# Design review: an antibody Fv against a HEAT repeat domain-containing protein

The target was a HEAT repeat domain-containing protein from Actinomycetes.

Target sequence: MSRTFREAMWLMRRHDPQRREDGFNLLRPVAHEHVDELIEAFHAERDDHGLRYWLLELIGEARSDTALPVLAAQLDADDELFRTCAERSLRLLDTKEARRLLYEWNQRASGDHRRANRG

Starting Fv, numbered sequentially along each chain: VH: EVQLVQSGAEVKKPGESLKISCKGSGYIFIRVSIGWVRQMPGKGLEWMGIIYPYLGLLRYSPSFQGQVTISADKSITTAYLQWSSLKASDTAMYYCARREPFAKKDTLHWGQGTLVTVSS VL: DIVMTQTPLSSPVTLGQPASISCRSSQSLLASSGRTYLYWLQQRPGQPPRLLIYEASNRASGVPDRFSGSGAGTDFTLKISRVEAEDVGVYYCMQRKETPYTFGGGTKVEIK

Co-folded model of the target and the binder:
């Protein structure tokens, strides 16, 4: 685990809101250098819902194909905030696979909409 | 421009409860923080606490911990400040202020204020 | 708690002349992030506060360039290069380096 990543995670777990924002902003411009660490931390964090969301935002900022599986999983997350973040992150990543995942996801939403209208 | 709209002025007696609100036009930003600030008549500003509605992060100034409750409605953009039992010393103007923690440049947008008057 | 001390308490000023407001913090406002969490607010009579300067020296959106902030560490200054009638009000410094966030006592700017 890199020194910068370790420091940012420590800050993002602080009691003080400004210190938590400092940790986020420390990683934001270098997220592309820490993709594997971010994904690991996201999967490991089970209790702090806010931190999980901030980690997902950073994963999206990384613009990395390594994130495709976690972003795809979050398209179907229970929390709308996580779904919206995943959708936006995949649009910005804009690889062939990211576009395919969004297309298939949108087709599921459209099909559900048409089914509801037939009721 | 996005605005914060606070609930109207309140006139209360000591011992009564009160919940005031701060509503933003939140259709765009689900990533905000809402702070509450007290201004007693003729006095300066006092930070009361802050909530990140979608992140579940809530912190109080020690001076206000246990004195008020800060909360938010997850269905929207509304933060609340609440007293279970008002005192005359709670007479003040109360402001909410919104920030966007992820914005590159800092922001701080203020509501118009809610005047709370507590008298017997 | 970080104590914020403003001077002067009152600054009567002739229209078109400069005004200068000082703020001193009991601890450095420089964070480990390299940012300095010092803010200047303006409160016109009967109005809510308004952000003027963030992070010591950056003007907020819509703030005229006659307002400028400077300083570092524990000593900060807000300057108004040419005071206009609309600048009447109370000015506050505020720190957001650590909770509880704290304000200076305010400086009343008025036209003499």
């Amino acid at each position: 685990m890199s020194r910068t990543f370790r420091e940012a995670m420590w800050l993002m777990r602080r009691h003080d809101p400004q210190r938590r924002e400092d940790g986020f902003n420390l990683l934001r411009p270098v997220a592309h250098e820490h993709v594997d660490e971010l994904i690991e931390a996201f999967h490991a964090e089970r209790d702090d819902h806010g931190l999980r969301y901030w980690l997902l935002e950073l994963i999206g900022e990384a613009r990395s194909d390594t994130a495709l599986p976690v972003l795809a999983a979050q398209l179907d997350a229970d929390d709308e905030l996580f779904r919206t973040c995943a959708e936006r992150s995949l649009r910005l990543l804009d690889t062939k696979e990211a576009r395919r995942l969004l297309y298939e996801w949108n087709q599921r939403a459209s099909g559900d909409h048409r089914r509801a209208n037939r009721g | 421009e996005v605005q914060l709209v606070q609930s109207g002025a309140e006139v209360k007696k000591p011992g009564e409860s009160l919940k005031i609100s701060c509503k933003g036009s939140g259709y765009i930003f689900i990533r905000v923080s809402i702070g509450w600030v007290r201004q007693m008549p003729g006095k300066g500003l006092e930070w009361m606490g802050i909530i990140y509605p979608y992140l579940g992060l809530l912190r109080y100034s020690p001076s206000f911990q246990g004195q008020v409750t800060i909360s938010a409605d997850k269905s929207i953009t509304t933060a609340y400040l609440q007293w279970s039992s008002l005192k005359a010393s709670d007479t003040a103007m109360y402001y909410c202020a919104r920030r966007e923690p992820f914005a590159k440049k800092d922001t701080l947008h203020w509501g118009q204020g809610t005047l709370v008057t507590v008298s017997s | 708690d970080i104590v914020m001390t403003q001077t002067p308490l009152s600054s009567p000023v002739t229209l078109g002349q400069p005004a200068s407001i000082s703020c001193r913090s009991s601890q450095s406002l420089l964070a480990s992030s390299g940012r300095t969490y010092l803010y200047w607010l303006q409160q016109r009579p009967g109005q809510p506060p308004r952000l003027l300067i963030y992070e010591a020296s950056n003007r907020a959106s819509g703030v005229p360039d006659r307002f400028s902030g400077s300083g570092a560490g524990t000593d900060f200054t807000l300057k108004i290069s040419r005071v206009e009638a609309e600048d009447v009000g109370v000015y506050y410094c505020m720190q957001r380096k650590e909770t509880p966030y704290t304000f200076g006592g305010g400086t009343k700017v008025e036209i003499k």

All structures were predicted, and each mutation's effect came from comparing computed interfaces, not from measurement.

## Variant 1

Heavy-chain L57D replaced a CDR-H2 leucine lying against target P17 and R20, and light-chain T99D replaced a CDR-L3 threonine hydrogen-bonded to target D16. The pair was predicted to be harmless but no improvement, so the parent sequence stayed. Heavy-chain D57 formed a salt bridge with target R20, while light-chain D99 sat near the like charge of target D16. The attraction and repulsion may have cancelled.

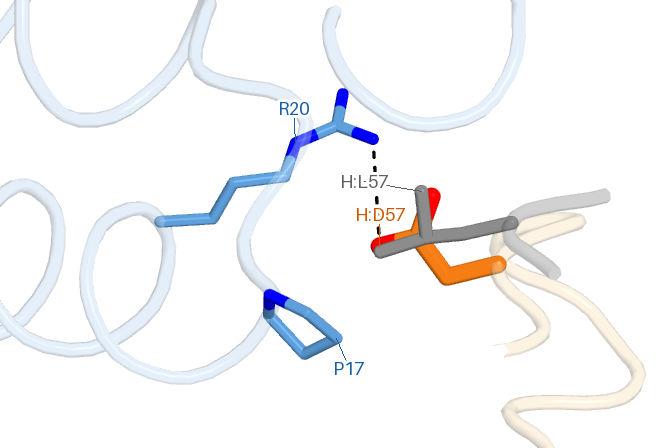
Heavy-chain L57D, with the old side chain in gray, the new one in orange, and target P17 and R20 in blue. Dashes in these pictures mark polar contacts in a single prediction; only those that persist from model to model count as bonds in the text.

## Variant 2

Heavy-chain R31Y and Y52A were combined with light-chain S32G. The CDR-H1 arginine had paired with target E57 near R88, the CDR-H2 tyrosine had touched target P17 and hydrogen-bonded to E21, and the CDR-L1 serine had grazed target E7. Predicted affinity fell, and the mutations were dropped. The complex could not be modelled reliably, so losing the bonds to target E57 and E21 was only a plausible cause.

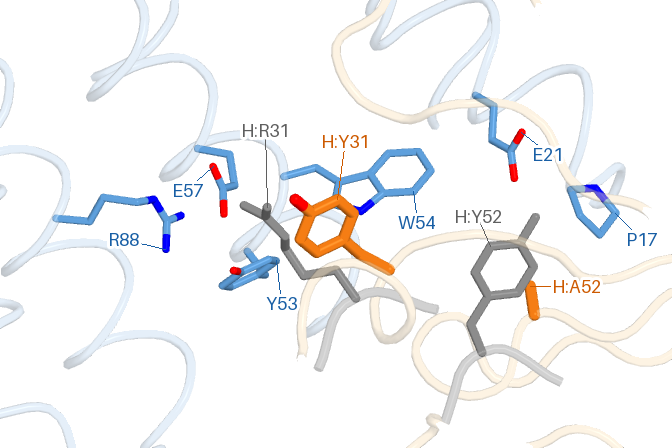
Heavy-chain R31Y and Y52A with target P17, E21, E57 and R88.

## Variant 3

Light-chain R96L and K97R altered CDR-L3, where the arginine had hydrogen-bonded to target Q18 and the lysine had brushed target D16 and Q18. Predicted affinity rose, and both mutations entered the parent sequence. Light-chain L96 scarcely reached target Q18, but light-chain Y101 gained a hydrogen bond to it. Light-chain R97 formed a salt bridge with target D22, a likely contributor, although neither mutation was tested alone.

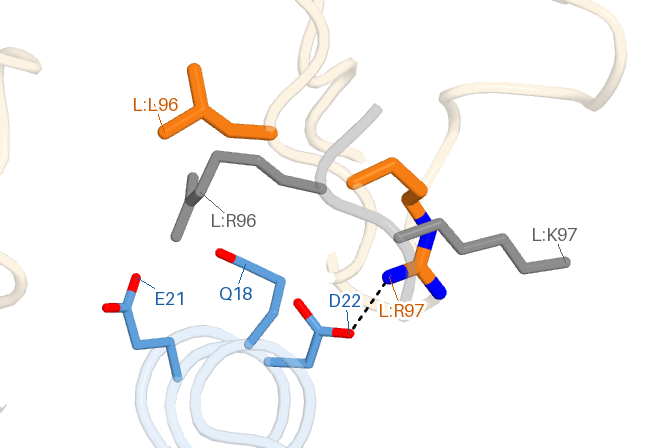
Light-chain R96L and K97R with target Q18, E21 and D22.

## Variant 4

Heavy-chain R31K shortened a side chain that lay against target Y53 and paired with E57, close to the like-charged R88. It was predicted to be harmful and was discarded. Lysine kept the salt bridge and the possible repulsion but lost target Y53, while heavy-chain Y54 traded target W54 for D79 and L81. Arginine's flat guanidinium group probably offered packing that charge alone could not replace.

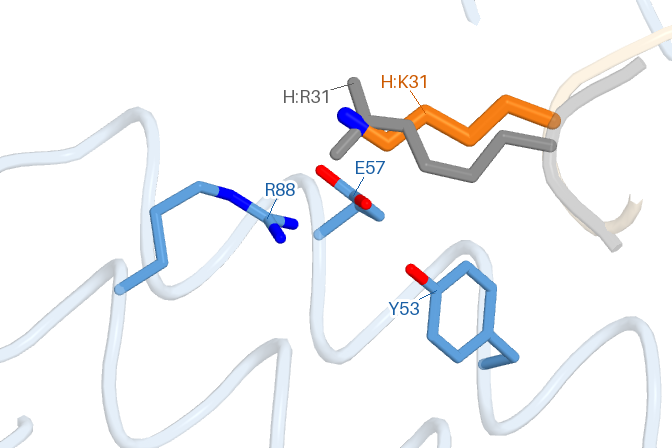
Heavy-chain R31K with target Y53, E57 and R88.

## Variant 5

Heavy-chain A103Q in CDR-H3 accompanied light-chain S32Y and Y37A in CDR-L1. The alanine had just reached target R28, the serine had skimmed target E7, L11, D22 and L26, and the tyrosine had touched and hydrogen-bonded to target Q18. The set was predicted to be helpful and was carried forward.

Light-chain Y32 settled against target L11 and R19, while the other new residues made no lasting contact. Light-chain R35 exchanged a hydrogen bond to target N25 for a salt bridge with D22. Added packing or charge pairing could have explained the gain, but no single mutation could be credited.

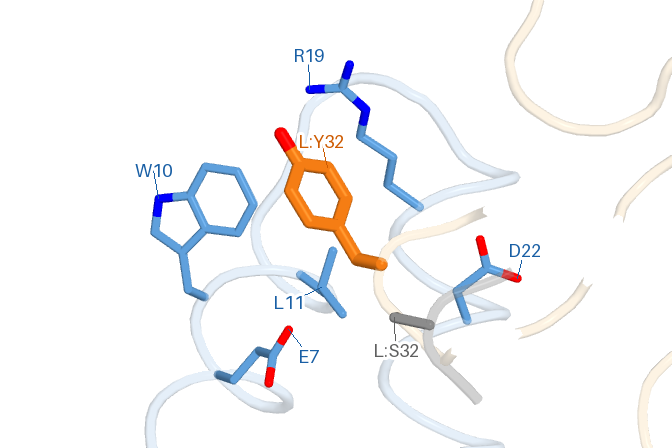
Light-chain S32Y with target E7, W10, L11, R19 and D22.

## Variant 6

Heavy-chain S33Y enlarged a CDR-H1 residue that had no consistent target contact. Predicted affinity fell sharply, and the serine stayed. The new ring lay on target P17, while heavy-chain Y52 lost target P17 and E21 and met W54 instead. The added bulk appeared to have crowded a useful neighbor out of place.

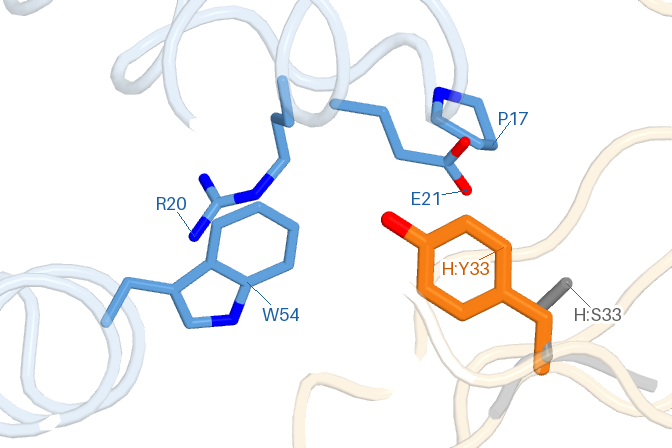
Heavy-chain S33Y with target P17, R20, E21 and W54.

## Variant 7

Heavy-chain Y52F removed the hydroxyl from a tyrosine that contacted target P17 and E21 and hydrogen-bonded to the latter. The mutation was predicted to be very harmful and was rejected. Phenylalanine retained only the contact with target P17, suggesting that the bond between hydroxyl and carboxylate supplied much of this position's value.

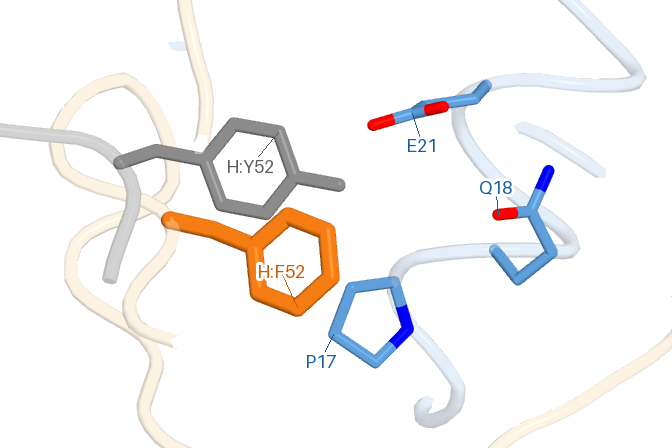
Heavy-chain Y52F with target P17, Q18 and E21.

## Variant 8

Light-chain Y101L replaced a CDR-L3 tyrosine that rested on target Q18 and hydrogen-bonded to it. Predicted affinity rose, making this the parent sequence. Leucine kept the packing without the bond. Heavy-chain F102 moved from target E21 to Y53 and E57, and the heavy-chain P101 backbone bonded to target R28. The smaller residue may have let CDR-H3 seat better, outweighing losses that included the salt bridge from light-chain R35 to target D22.

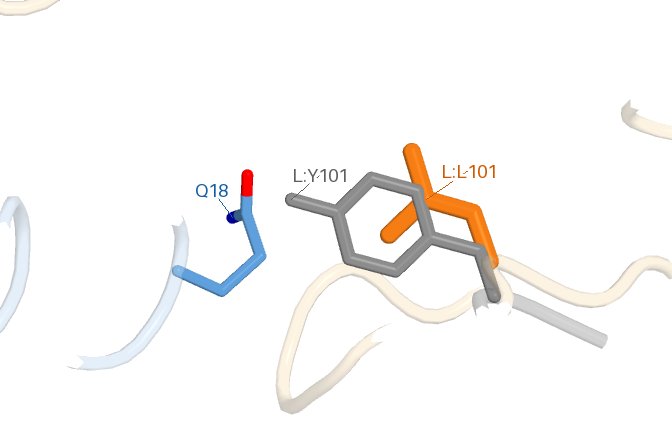
Light-chain Y101L with target Q18.

## Variant 9

Heavy-chain V32A and Y52L came with light-chain Y32S. The valine had no regular target partner, heavy-chain Y52 had engaged target P17 and E21, and light-chain Y32 had contacted target L11 and D22. A steep fall in predicted affinity left the parent sequence unchanged. The Fv shifted, bringing heavy-chain L52 to target L81 and light-chain S32 to target D78, and separating light-chain R97 from target D22. Loss of the heavy-chain Y52 hydroxyl was a likely factor, given variant 7.

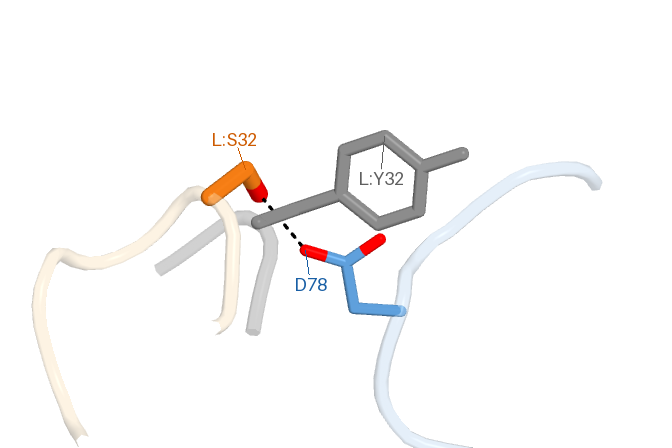
Light-chain Y32S with target D78, showing the old binder laid onto the new pose.

## Variant 10

Heavy-chain F102H was paired with light-chain A31H. The CDR-H3 phenylalanine had nestled among target F24, Y53, W54 and E57, with its backbone bonded to R28, and the alanine had grazed target D22. Together they were predicted to be very harmful, and neither was kept. Heavy-chain H102 hydrogen-bonded to target E57 but lost Y53. Light-chain H31 bonded to target D22, while the light-chain Y32 backbone ceased to. A polar ring probably suited the aromatic patch poorly, though either mutation could have been responsible.

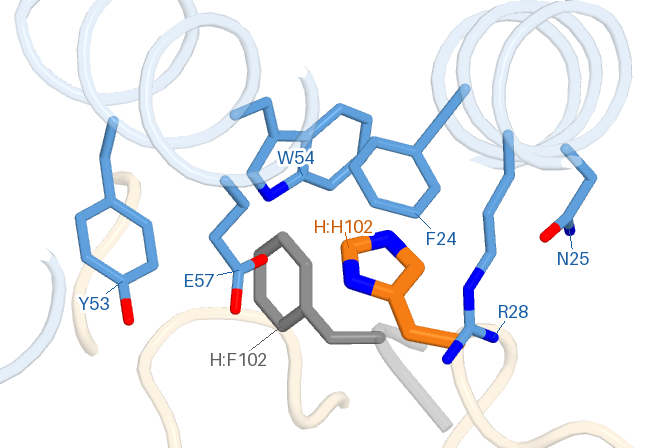
Heavy-chain F102H with target F24, R28, Y53, W54 and E57.

## Variant 11

Heavy-chain Y52F and light-chain Y32Q replaced the tyrosines facing target P17 and E21, and target L11 and D22, respectively. Predicted affinity fell far below that of the parent sequence, which was retained. Phenylalanine held only target P17, glutamine held only target L11, and light-chain S33 lost its hydrogen bonding to target D22. As in variant 7, the missing heavy-chain hydroxyl may have been enough to cause the drop.

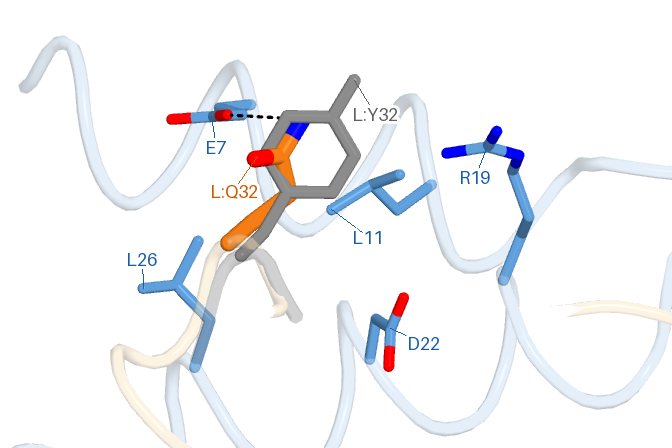
Light-chain Y32Q with target E7, L11, R19, D22 and L26.

## Variant 12

Light-chain Y32S alone removed the ring lying against target L11 and D22, at a position whose backbone also bonded to D22. Predicted affinity held about level, and the tyrosine stayed. Serine preserved the backbone bond and added hydrogen bonds to target E7 and D22, which seemingly offset the lost packing. This pointed to the heavy-chain mutations as the problem in variant 9.

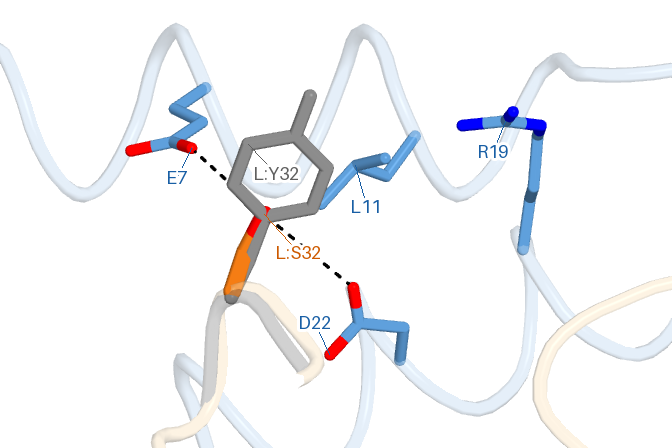
Light-chain Y32S with target E7, L11, R19 and D22.

## Variant 13

Heavy-chain R99Y replaced the CDR-H3 arginine that formed a salt bridge with target E21. The predicted harm was large, and the mutation was set aside. No trustworthy placement of the Fv emerged, leaving the new contacts unknown. A bulky neutral ring was presumably a poor substitute for a flexible cation beside the glutamate.

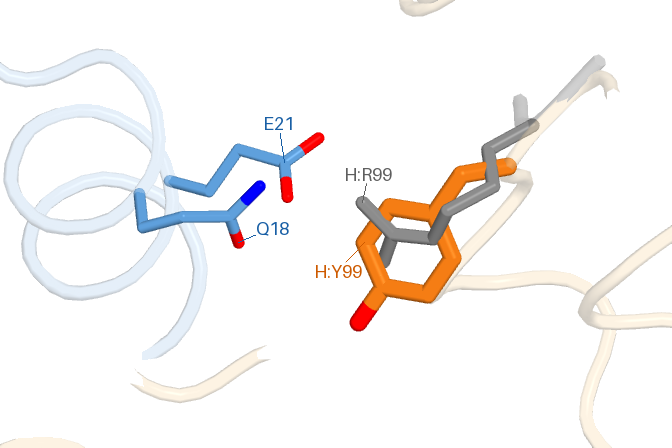
Heavy-chain R99Y with target Q18 and E21.

## Variant 14

Heavy-chain Y54G removed a CDR-H2 side chain that leaned on target L81. It was predicted to be helpful and joined the parent sequence. Glycine hardly reached target L81 and no new interaction appeared, so the contacts did not explain the gain. Reduced crowding or a freer loop backbone was possible.

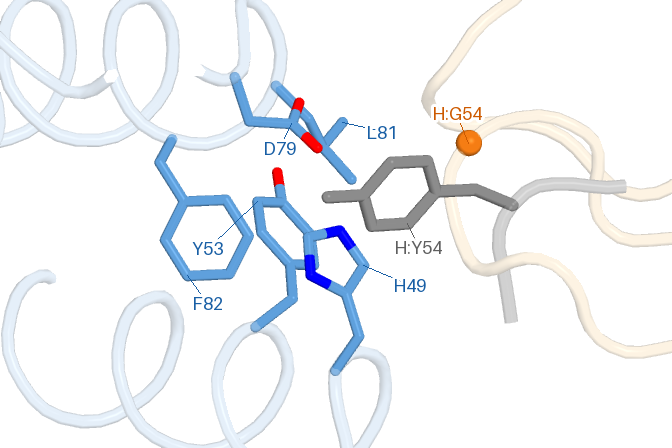
Heavy-chain Y54G with target H49, Y53, D79, L81 and F82.

## Variant 15

Heavy-chain R99H exchanged the arginine paired with target E21 for a shorter, largely neutral residue. Predicted affinity fell, so arginine remained. Histidine made a hydrogen bond in place of the salt bridge, and heavy-chain I30 lost contact with target E80. Together with variant 13, this suggested that the position needed a positive charge with sufficient reach.

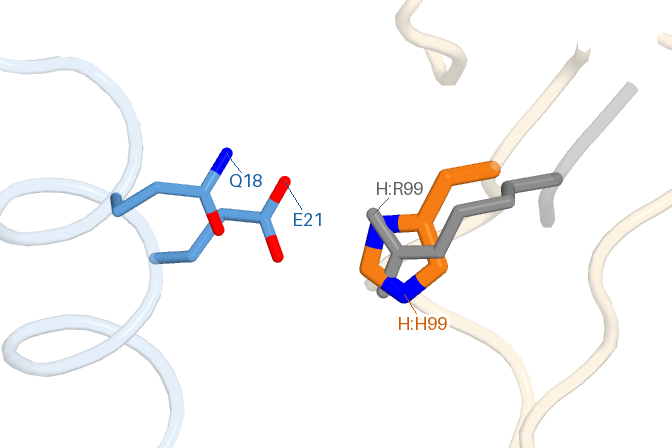
Heavy-chain R99H with target Q18 and E21.

## Variant 16

Light-chain Y32S, now in a parent sequence carrying heavy-chain G54, again replaced the tyrosine on target L11 and D22. It was predicted to be harmless, with no clear gain, and was not adopted. Serine hydrogen-bonded to target E7 and kept the backbone bond to D22, supporting the inference that the ring was dispensable.

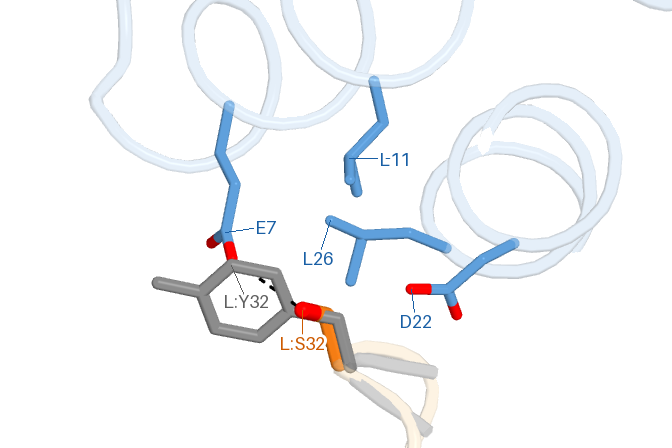
Light-chain Y32S with target E7, L11, D22 and L26.

## Variant 17

Heavy-chain V32Y and L57D changed a valine without persistent target contact and a leucine resting against target R20. Predicted affinity fell, and both were dropped. The aspartate formed a salt bridge with target R20, while the tyrosine found no stable partner. The larger ring may have disturbed CDR-H1, since heavy-chain L57D had been tolerated in variant 1, but neither mutation was isolated.

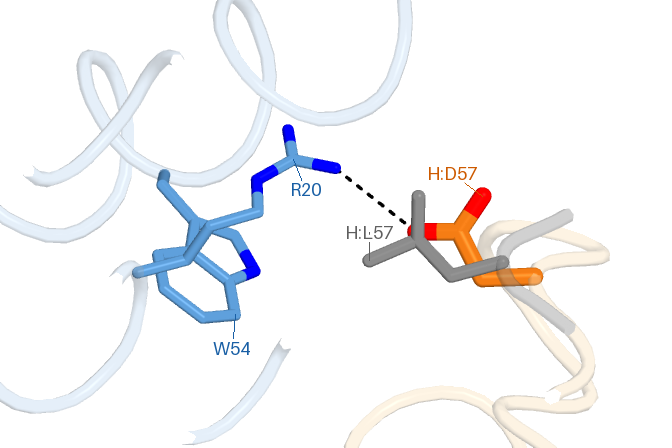
Heavy-chain L57D with target R20 and W54.

## The final design and what the predictions favored

Variant 14 was the best design overall, with predicted affinity far above the start. It carried heavy-chain Y54G and A103Q, and light-chain S32Y, Y37A, R96L, K97R and Y101L.

Final sequence: VH: EVQLVQSGAEVKKPGESLKISCKGSGYIFIRVSIGWVRQMPGKGLEWMGIIYPGLGLLRYSPSFQGQVTISADKSITTAYLQWSSLKASDTAMYYCARREPFQKKDTLHWGQGTLVTVSS VL: DIVMTQTPLSSPVTLGQPASISCRSSQSLLAYSGRTALYWLQQRPGQPPRLLIYEASNRASGVPDRFSGSGAGTDFTLKISRVEAEDVGVYYCMQLRETPLTFGGGTKVEIK

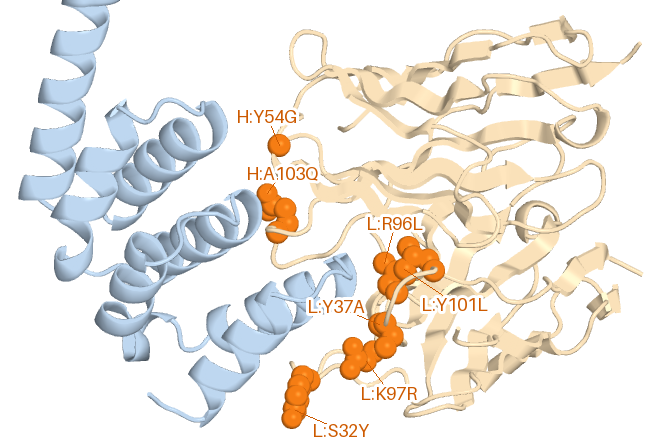
The final complex, with the target in pale blue, the binder in pale orange and side chains that differ from the start as orange spheres.

The predictions most clearly favored engaging target E21 through a tyrosine hydroxyl at heavy-chain 52 and an arginine at heavy-chain 99. They also preferred arginine to lysine at heavy-chain 31, beside target Y53 and E57. Evidence from combined mutations supported phenylalanine at heavy-chain 102 against target F24, Y53 and W54, and arginine at light-chain 97 opposite target D22.

Smaller residues were favored over tyrosine at heavy-chain 54 (glycine) and light-chain 101 (leucine), while light-chain 32 accepted tyrosine or serine. The predictions argued against bulk at heavy-chain 33, and possibly at heavy-chain 32, and against giving up the salt bridge to target E21 or the aromatic packing of CDR-H3 for new hydrogen bonds.